# Designing a minibinder for a DUF305 domain

The binder covers a mostly helical surface of a DUF305 domain-containing protein from Micavibrio aeruginosavorus. Methionines and a leucine form a greasy patch there, bordered by acidic residues and lysines.

Target: MQKSFTALLFTAALVFPPYVSALAHEKNSAIQSSPQAEQQPFDVQFLDNMVKHHEDGIMMFQMAEEKAEDSDIRMMAKKMTQDQEKEIPELQALRNEVKPGASQAINMNMPGMMPMDMSKLEKTSGSEFDKEFLSMTVEHHKGAIKMADAALKKSQNVSVKNKAQMIHDKQKGEVALMENMLKEMK

Starting binder: RRARRRRRRTIIIRKWMEMQDLLDEMYEKNAKRGDPDDDERDAALSEIEKLTQPIMQKKLEELDKS

Predicted structure:
Amino acid sequence: MQKSFTALLFTAALVFPPYVSALAHEKNSAIQSSPQAEQQPFDVQFLDNMVKHHEDGIMMFQMAEEKAEDSDIRMMAKKMTQDQEKEIPELQALRNEVKPGASQAINMNMPGMMPMDMSKLEKTSGSEFDKEFLSMTVEHHKGAIKMADAALKKSQNVSVKNKAQMIHDKQKGEVALMENMLKEMK
Amino acid sequence: RRARRRRRRTIIIRKWMEMQDLLDEMYEKNAKRGDPDDDERDAALSEIEKLTQPIMQKKLEELDKS
């Protein structure tokens, strides 16, 4: 049988990246675990939780980039946004290395995981915003540190432990800095 | 005096940002090598901790009193 090749059209405007909008993060943070999340390996749960946690944190940081009265807080928020945006694909790549094709494993029952409620922060302005942002971000970071500590104890994967150690070290330093700023605001 | 304290805080925060970038680079190298250098990690952490230590904050407060 003859093979036939059809001429390709040069209207190649159809293939574009996923239709993720910046407003997809505005929808809401997940307050429920993924179905059967606890049946996935601990490492997959930890990595998926950390991605969700970073996405929630970026929502707070981006609001502070626009609303914070203190320019130092705006500068810190921008830095944390950049860092955590970079980390998300690294965490996702690592979870796929741990268990290729694993279903989403967000586990809201993992100690340190917290639902996010942006409404309180959205209602503040000026120095009240700055104080609320720092307070919420400190608690958010403490949650990540607790999850990283669990990964350091439970994981047998060197790459997962290396990532958990990095998150622990970076966010512990950020907490100390933000707590000092809160003390100065009293 | 408040302006001087604010400027010193900004300097600490900028140095913290630089140290966070160095820590990121260190962990990226460790992940690619597959053989972390514990001494290099401990040195990087010590530098970051110095920026947030009470002794550093106290030194800056003492300079503001002069």

The binder meets this surface with two helices. It has 66 residues, so every residue numbered 70 or above belongs to the target. Each trial mutates the parent, the best design so far. All structures and changes in binding are computed, and none has been checked by experiment.

## Helix 1 and the greasy patch

Q: The binder's Arg6, Arg9 and Arg41 form salt bridges with the target's Asp70, Asp70/Asp72/Glu184 and Asp169 respectively, while Met17 rests on Met75 and Lys79. What affinity change is expected from R6M, R9G, M17L and R41I together?

A: A large decrease. The variant has no reliably modelled pose. Removing so much charge pairing is a plausible cause, though no mutation can be blamed individually.

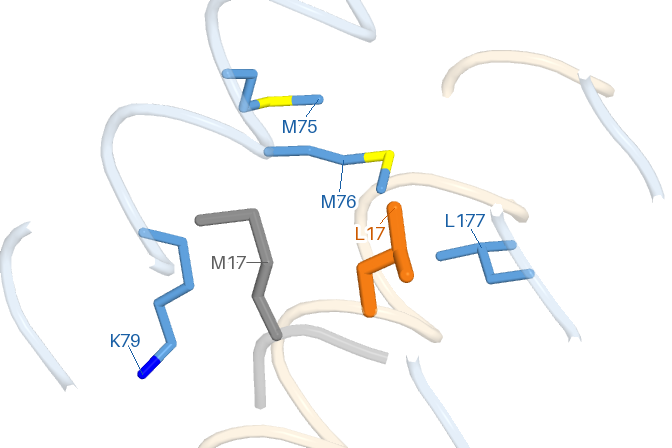
M17L, with the variant laid onto the parent's pose, near Met75, Met76, Lys79 and Leu177 (old side chain gray, new orange, target blue). Dashes in these pictures mark polar contacts in a single prediction; the discussion ignores those that don't recur across predictions.

Q: Arg6 pairs with Asp70, Met17 touches Met75 and Lys79, Glu49 has no stable partner, and Gln57 grazes Asn180. If the parent acquires R6K, M17F, E49M and Q57I, which way does predicted binding move?

A: Sharply upward, and this variant becomes the parent. The pose shifts. Lys6 engages Ser71 and Asp72, Phe17 nestles among Met76, Lys79, Met80, Glu174 and Leu177, Met49 lies against Asp169 and Lys170, and Ile57 meets Ala176 and Leu177. Burying more nonpolar surface probably helps, but the credit belongs to the set.

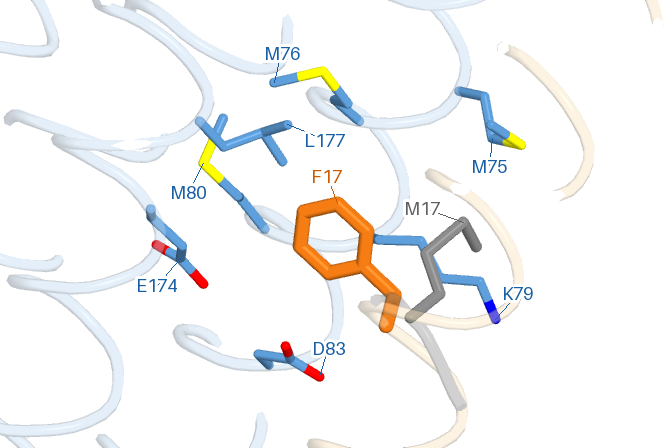
M17F among the target's Met76, Lys79, Met80, Glu174 and Leu177.

Q: The binder's Arg14 leans on Met75. Does R14Q make the binder less effective in the prediction?

A: Yes, less effective. Gln14 still touches Met75, but Ile13 loses Met181 and Phe17 loses Met80. The long arginine may help seat the helix, though its own contacts do not explain the drop.

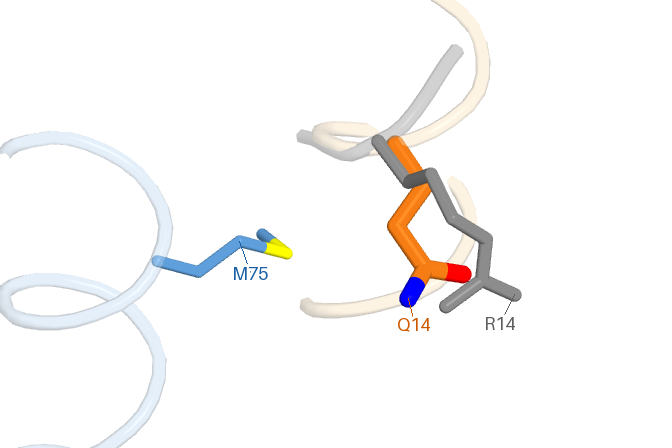
R14Q beside the target's Met75.

Q: The binder's Asp24 forms a salt bridge with Lys170 but sits near the like-charged Asp83. Does D24L reduce predicted affinity?

A: Yes, it reduces it. Leu24 finds Met166, but the salt bridge is gone. That pairing seems to be worth more than relief from the repulsion.

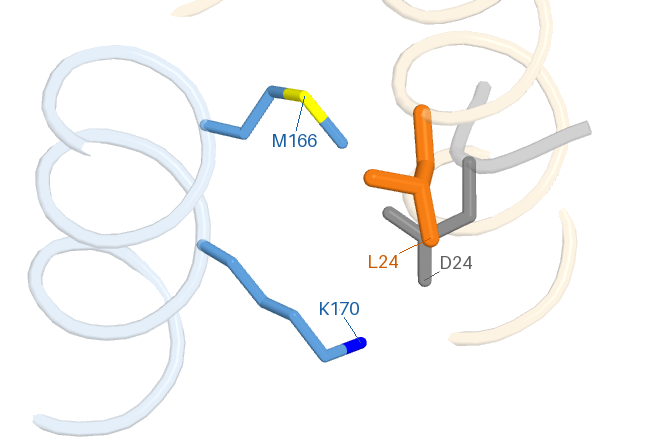
D24L near the target's Met166 and Lys170.

Q: The binder's Ile13 fits among Asp72, Met75, Met76 and Met181. Is I13K worth making?

A: Probably not, as binding is predicted to fall steeply. Lys13 pairs with Asp72 and touches Leu177 but leaves the methionines, and Arg9 loses Asp70. A charged tip likely suits this greasy spot poorly.

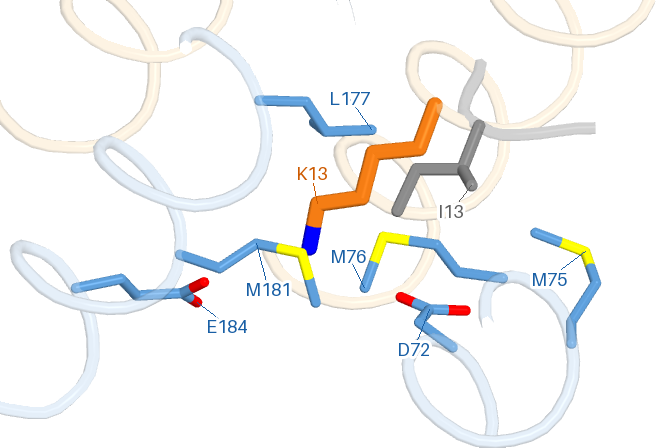
I13K near the target's Asp72, Met75, Met76, Leu177 and Met181.

Q: Arg9 pairs with Asp70 and Asp72, Thr10 hydrogen-bonds to Asp72, Phe17 fills the greasy patch, and Leu60 skims Leu177 and Asn180. With R9S, T10S, F17T and L60I, would modelled binding suffer?

A: Yes, badly, and no dependable pose emerges. Losing both the arginine's charge and the aromatic ring could account for it, but their effects cannot be separated.

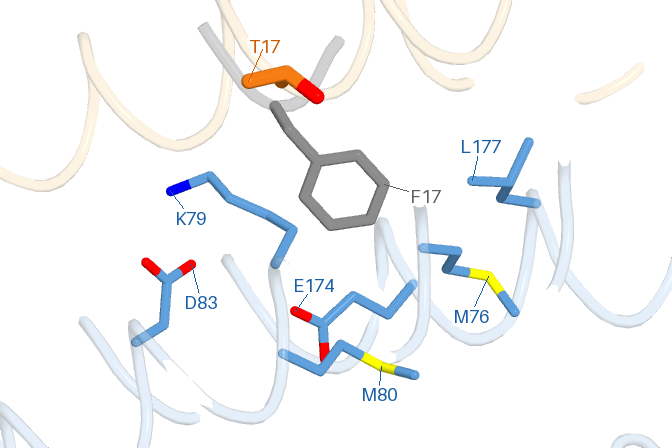
F17T near the target's Met76, Lys79, Met80, Glu174 and Leu177.

## Helix 2 and the surface around Asp169

Q: On helix 2, Asp39 touches Val158, Ser46 hydrogen-bonds to Asp169, Met49 lies against Asp169 and Lys170, and Leu60 brushes Leu177 and Asn180. What change is expected from D39Q, S46F, M49I and L60F?

A: A large decrease in affinity. Phe46 covers Asn162, Gln165 and Met166, and Phe60 settles against Leu177 and Asn180. However, Ser46's hydrogen bond goes, Ile49 misses Lys170, and Gln39 has no lasting contact. The added bulk may unseat the binder, since Phe17 also loses Leu177.

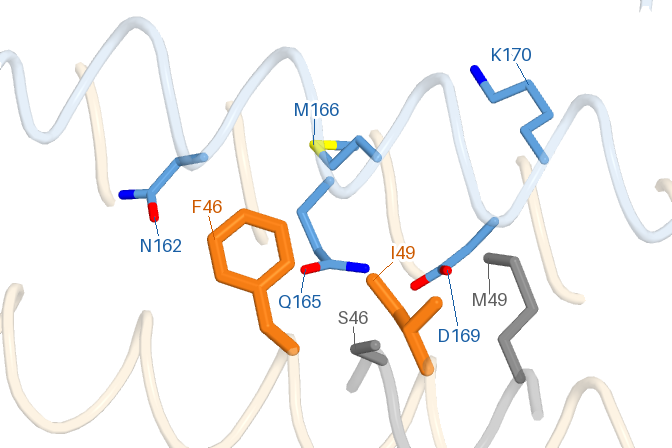
S46F and M49I near the target's Asn162, Gln165, Met166, Asp169 and Lys170.

Q: Arg9 pairs with Asp70 and Asp72, Ser46 and Lys50 contact Asp169, and Glu61 only just reaches Asn180 and Lys183. Where does predicted binding go with R9M, S46A, K50H and E61P?

A: Far downward. Met9 turns to Asn180 and Met181, Ala46 touches Gln165, His50 hydrogen-bonds to Gln165 and Asp169, and Pro61 has no steady partner. The lost salt bridges and a proline within a helix are both suspects.

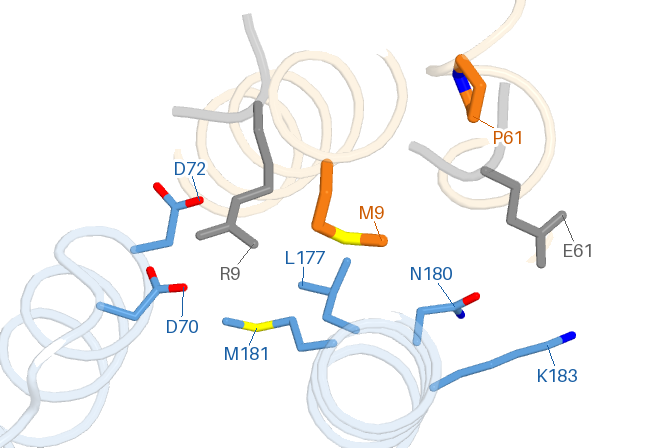
R9M and E61P with the target's Asp70, Asp72, Asn180, Met181 and Lys183.

Q: Ser46 hydrogen-bonds to the target's Asp169. Does S46R alone leave a less effective binder?

A: Yes, it is predicted to bind less well. Arg46 forms a salt bridge with Asp169 and touches Gln165, but Met49 loses Asp169 and Lys170. The new pairing seems to come at its neighbour's expense.

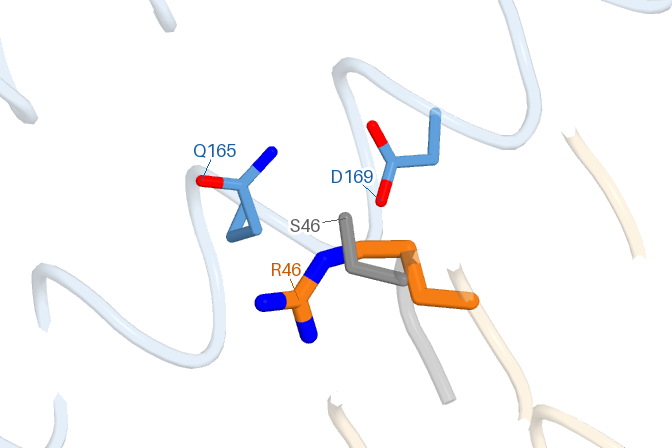
S46R beside the target's Gln165 and Asp169.

## The middle of the interface and its flanks

Q: Ile13 and Phe17 sit in the greasy patch, Arg14 leans on Met75, and Ser46 bonds to Asp169. Do I13L, R14E, F17T and S46D reduce computed affinity?

A: Yes, greatly, and the pose shifts. Leu13 misses Met181, Glu14 hardly reaches Met75, Thr17 keeps only Lys79, and Asp46 touches Gln165 instead of Asp169. The emptied patch is a likely contributor, though this trial does not isolate it.

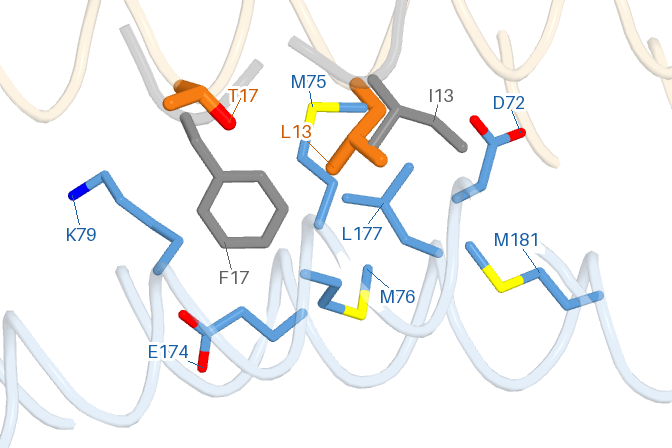
I13L and F17T near the target's Met75, Met76, Lys79, Leu177 and Met181.

Q: The binder's Trp16 lies over Gly173 and Leu177. Is W16L worth a try?

A: Probably not, since a large loss of binding is predicted. Leu16 makes no stable contact, and Phe17 loses Met80 and Glu174. Glycine has no side chain, so covering that spot probably takes a broad ring.

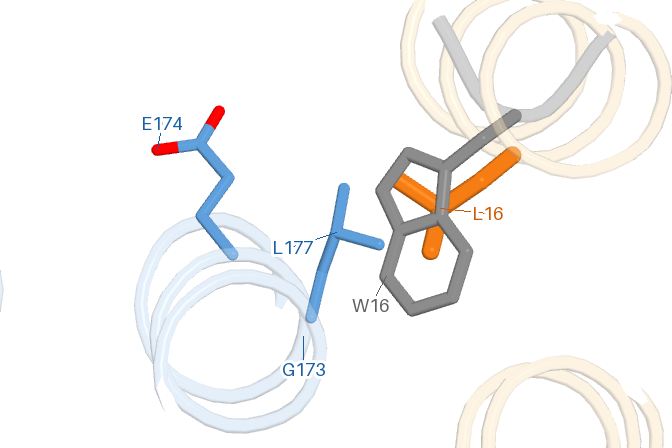
W16L near the target's Gly173, Glu174 and Leu177.

Q: Arg9 pairs with Asp70 and Asp72, Asp39 touches Val158, Glu61 grazes Asn180 and Lys183, and Asp64 sits against the like-charged Glu184. Would predicted binding suffer with R9M, D39A, E61A and D64N?

A: Yes, it would. Asn64 stays against Glu184 without the repulsion and Ala61 still grazes Asn180, but Met9 and Ala39 have no steady contacts. Losing Arg9's salt bridges may outweigh any relief, although other mutations accompany it.

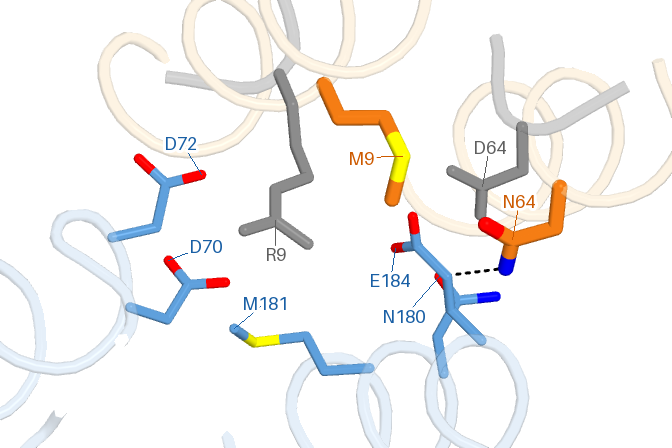
D64N and R9M with the target's Asp70, Asp72 and Glu184.

Q: Arg14 touches Met75, Trp16 covers Gly173 and Leu177, Lys50 meets Asp169, and Gln53 touches Gly173 while hydrogen-bonding to Asp169's backbone. What is expected from R14V, W16M, K50Q and Q53K?

A: A large decrease in affinity, with a shifted pose. Val14 keeps Met75 and Met16 reaches Glu174 and Leu177, while Gln50 and Lys53 lose hold of the target. Uncovering Gly173 may contribute, as it may with W16L.

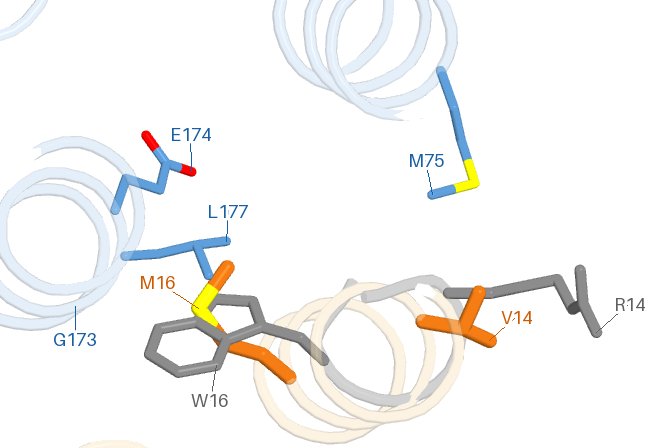
W16M and R14V near the target's Met75, Gly173, Glu174 and Leu177.

## Around the rim

Q: The binder's Glu61 makes only glancing contact with Asn180 and Lys183. Which way does E61W move modelled binding?

A: Steeply downward. Trp61 merely skims Asn180, while across the interface Phe17 loses Leu177 and Gln20 loses its hydrogen bond to Glu174. The local contacts do not explain so large an effect.

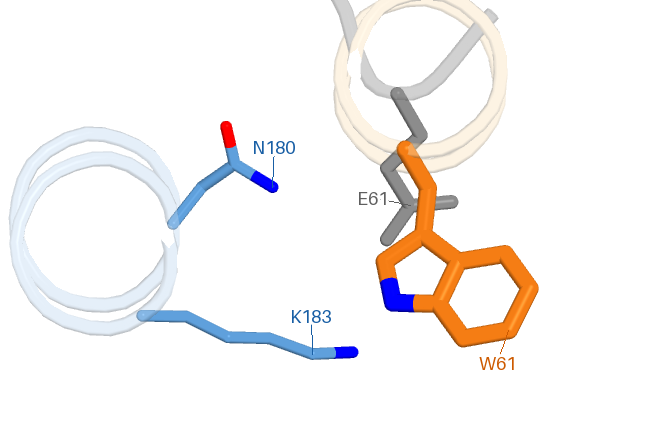
E61W near the target's Asn180 and Lys183.

Q: Met49 stretches along the target's Asp169 and Lys170. Does M49S make the binder less effective?

A: Yes, weaker binding is predicted. Ser49 keeps Asp169 but, like the earlier isoleucine, misses Lys170. Methionine's length probably lets it lie along the lysine's hydrocarbon stem.

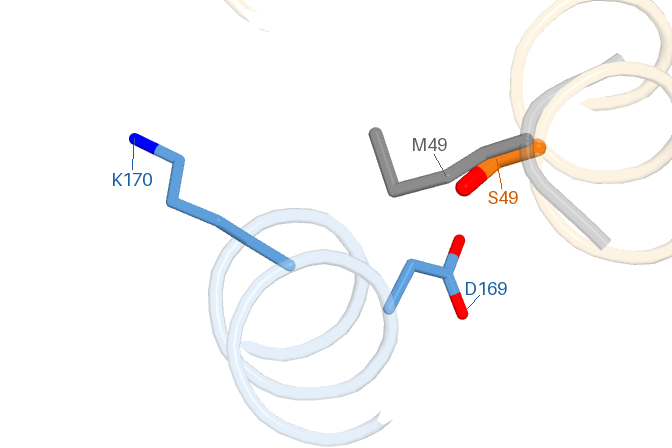
M49S beside the target's Asp169 and Lys170.

Q: The binder's Tyr27 rests on Met166. Does Y27R lower predicted affinity?

A: Yes, it lowers it. Arg27 keeps Met166 and adds a salt bridge to Asp169, so the contacts alone do not explain the loss. A flat ring may simply cover methionine better.

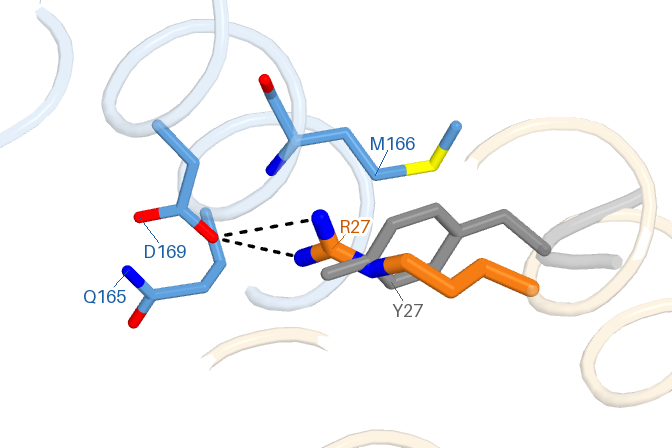
Y27R near the target's Gln165, Met166 and Asp169.

Q: The binder's Asp42 touches Asn162 and hydrogen-bonds to it. Is D42M worth making?

A: Probably, yes. A gain in binding is predicted, and the variant becomes the parent. Met42 stays against Asn162 without the hydrogen bond, while Leu45 and Met49 now reach Met166. Replacing the charge may let this part of helix 2 settle against the methionine.

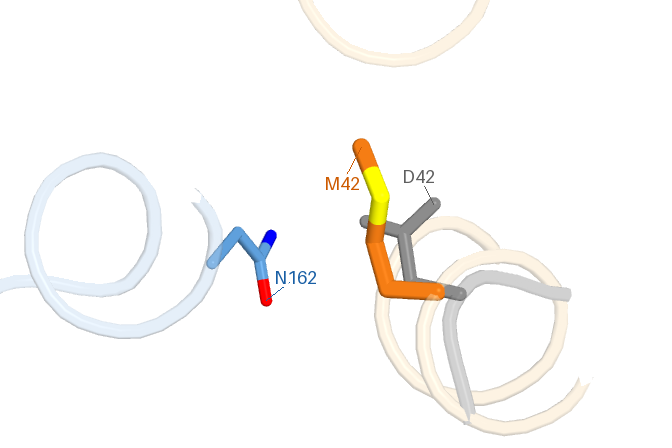
D42M beside the target's Asn162.

Q: In the parent carrying Met42, Asp24 still pairs with Lys170 and lies near Asp83. If D24N were made, would computed binding suffer?

A: Yes, it would. Asn24 touches Met166 and gives up Lys170, just as leucine did. Because asparagine is nearly aspartate's shape, the negative charge is probably what matters.

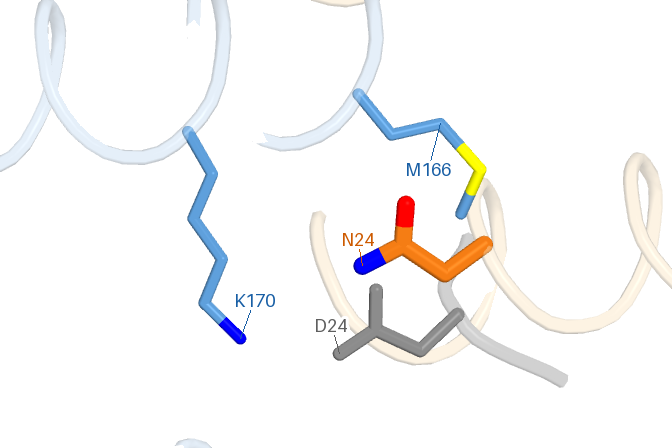
D24N near the target's Met166 and Lys170.

## What this target wants

The best design carries R6K, M17F, D42M, E49M and Q57I. It is predicted to bind far better than the starting binder, with a confidently modelled interface.

Final binder: RRARRKRRRTIIIRKWFEMQDLLDEMYEKNAKRGDPDDDERMAALSEIMKLTQPIMIKKLEELDKS

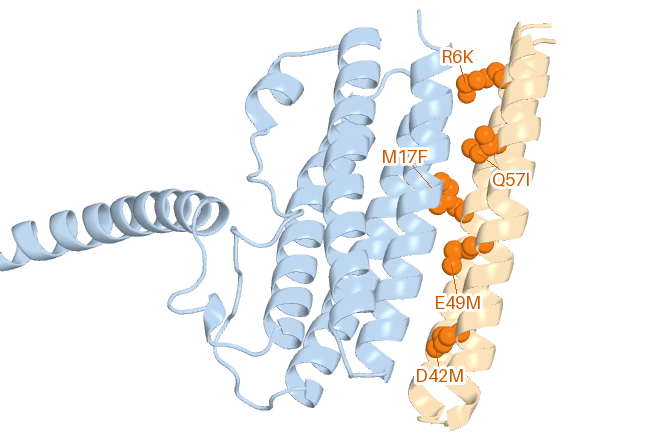
The final complex, with the target pale blue, the binder pale orange and side chains that differ from the start as orange spheres.

The predictions favor a nonpolar centre on the binder: Ile13 among the target's methionines, Trp16 over Gly173 and Leu177, and Phe17 against Met76 and Met80. On helix 2 they favor Met42 against Asn162, a long Met49 reaching Met166 and Lys170, and Ile57 on Ala176 and Leu177. Phe17 and Ile57 were only ever changed alongside other positions, so their individual value is less certain.

Around that centre, the predictions favor positive Lys6 and Arg9 facing Asp70 and Asp72, though these too were never tested alone. They also favor negative Asp24 facing Lys170, a small Ser46 bonding to Asp169, and keeping Arg14 on Met75 and Tyr27 on Met166.

Avoid a charge at binder position 13, smaller side chains at 16 or 49, a neutral residue at 24 and tryptophan at 61. Be wary of trading a good fit for a new salt bridge, since I13K, S46R and Y27R each gain one and are all predicted to bind worse.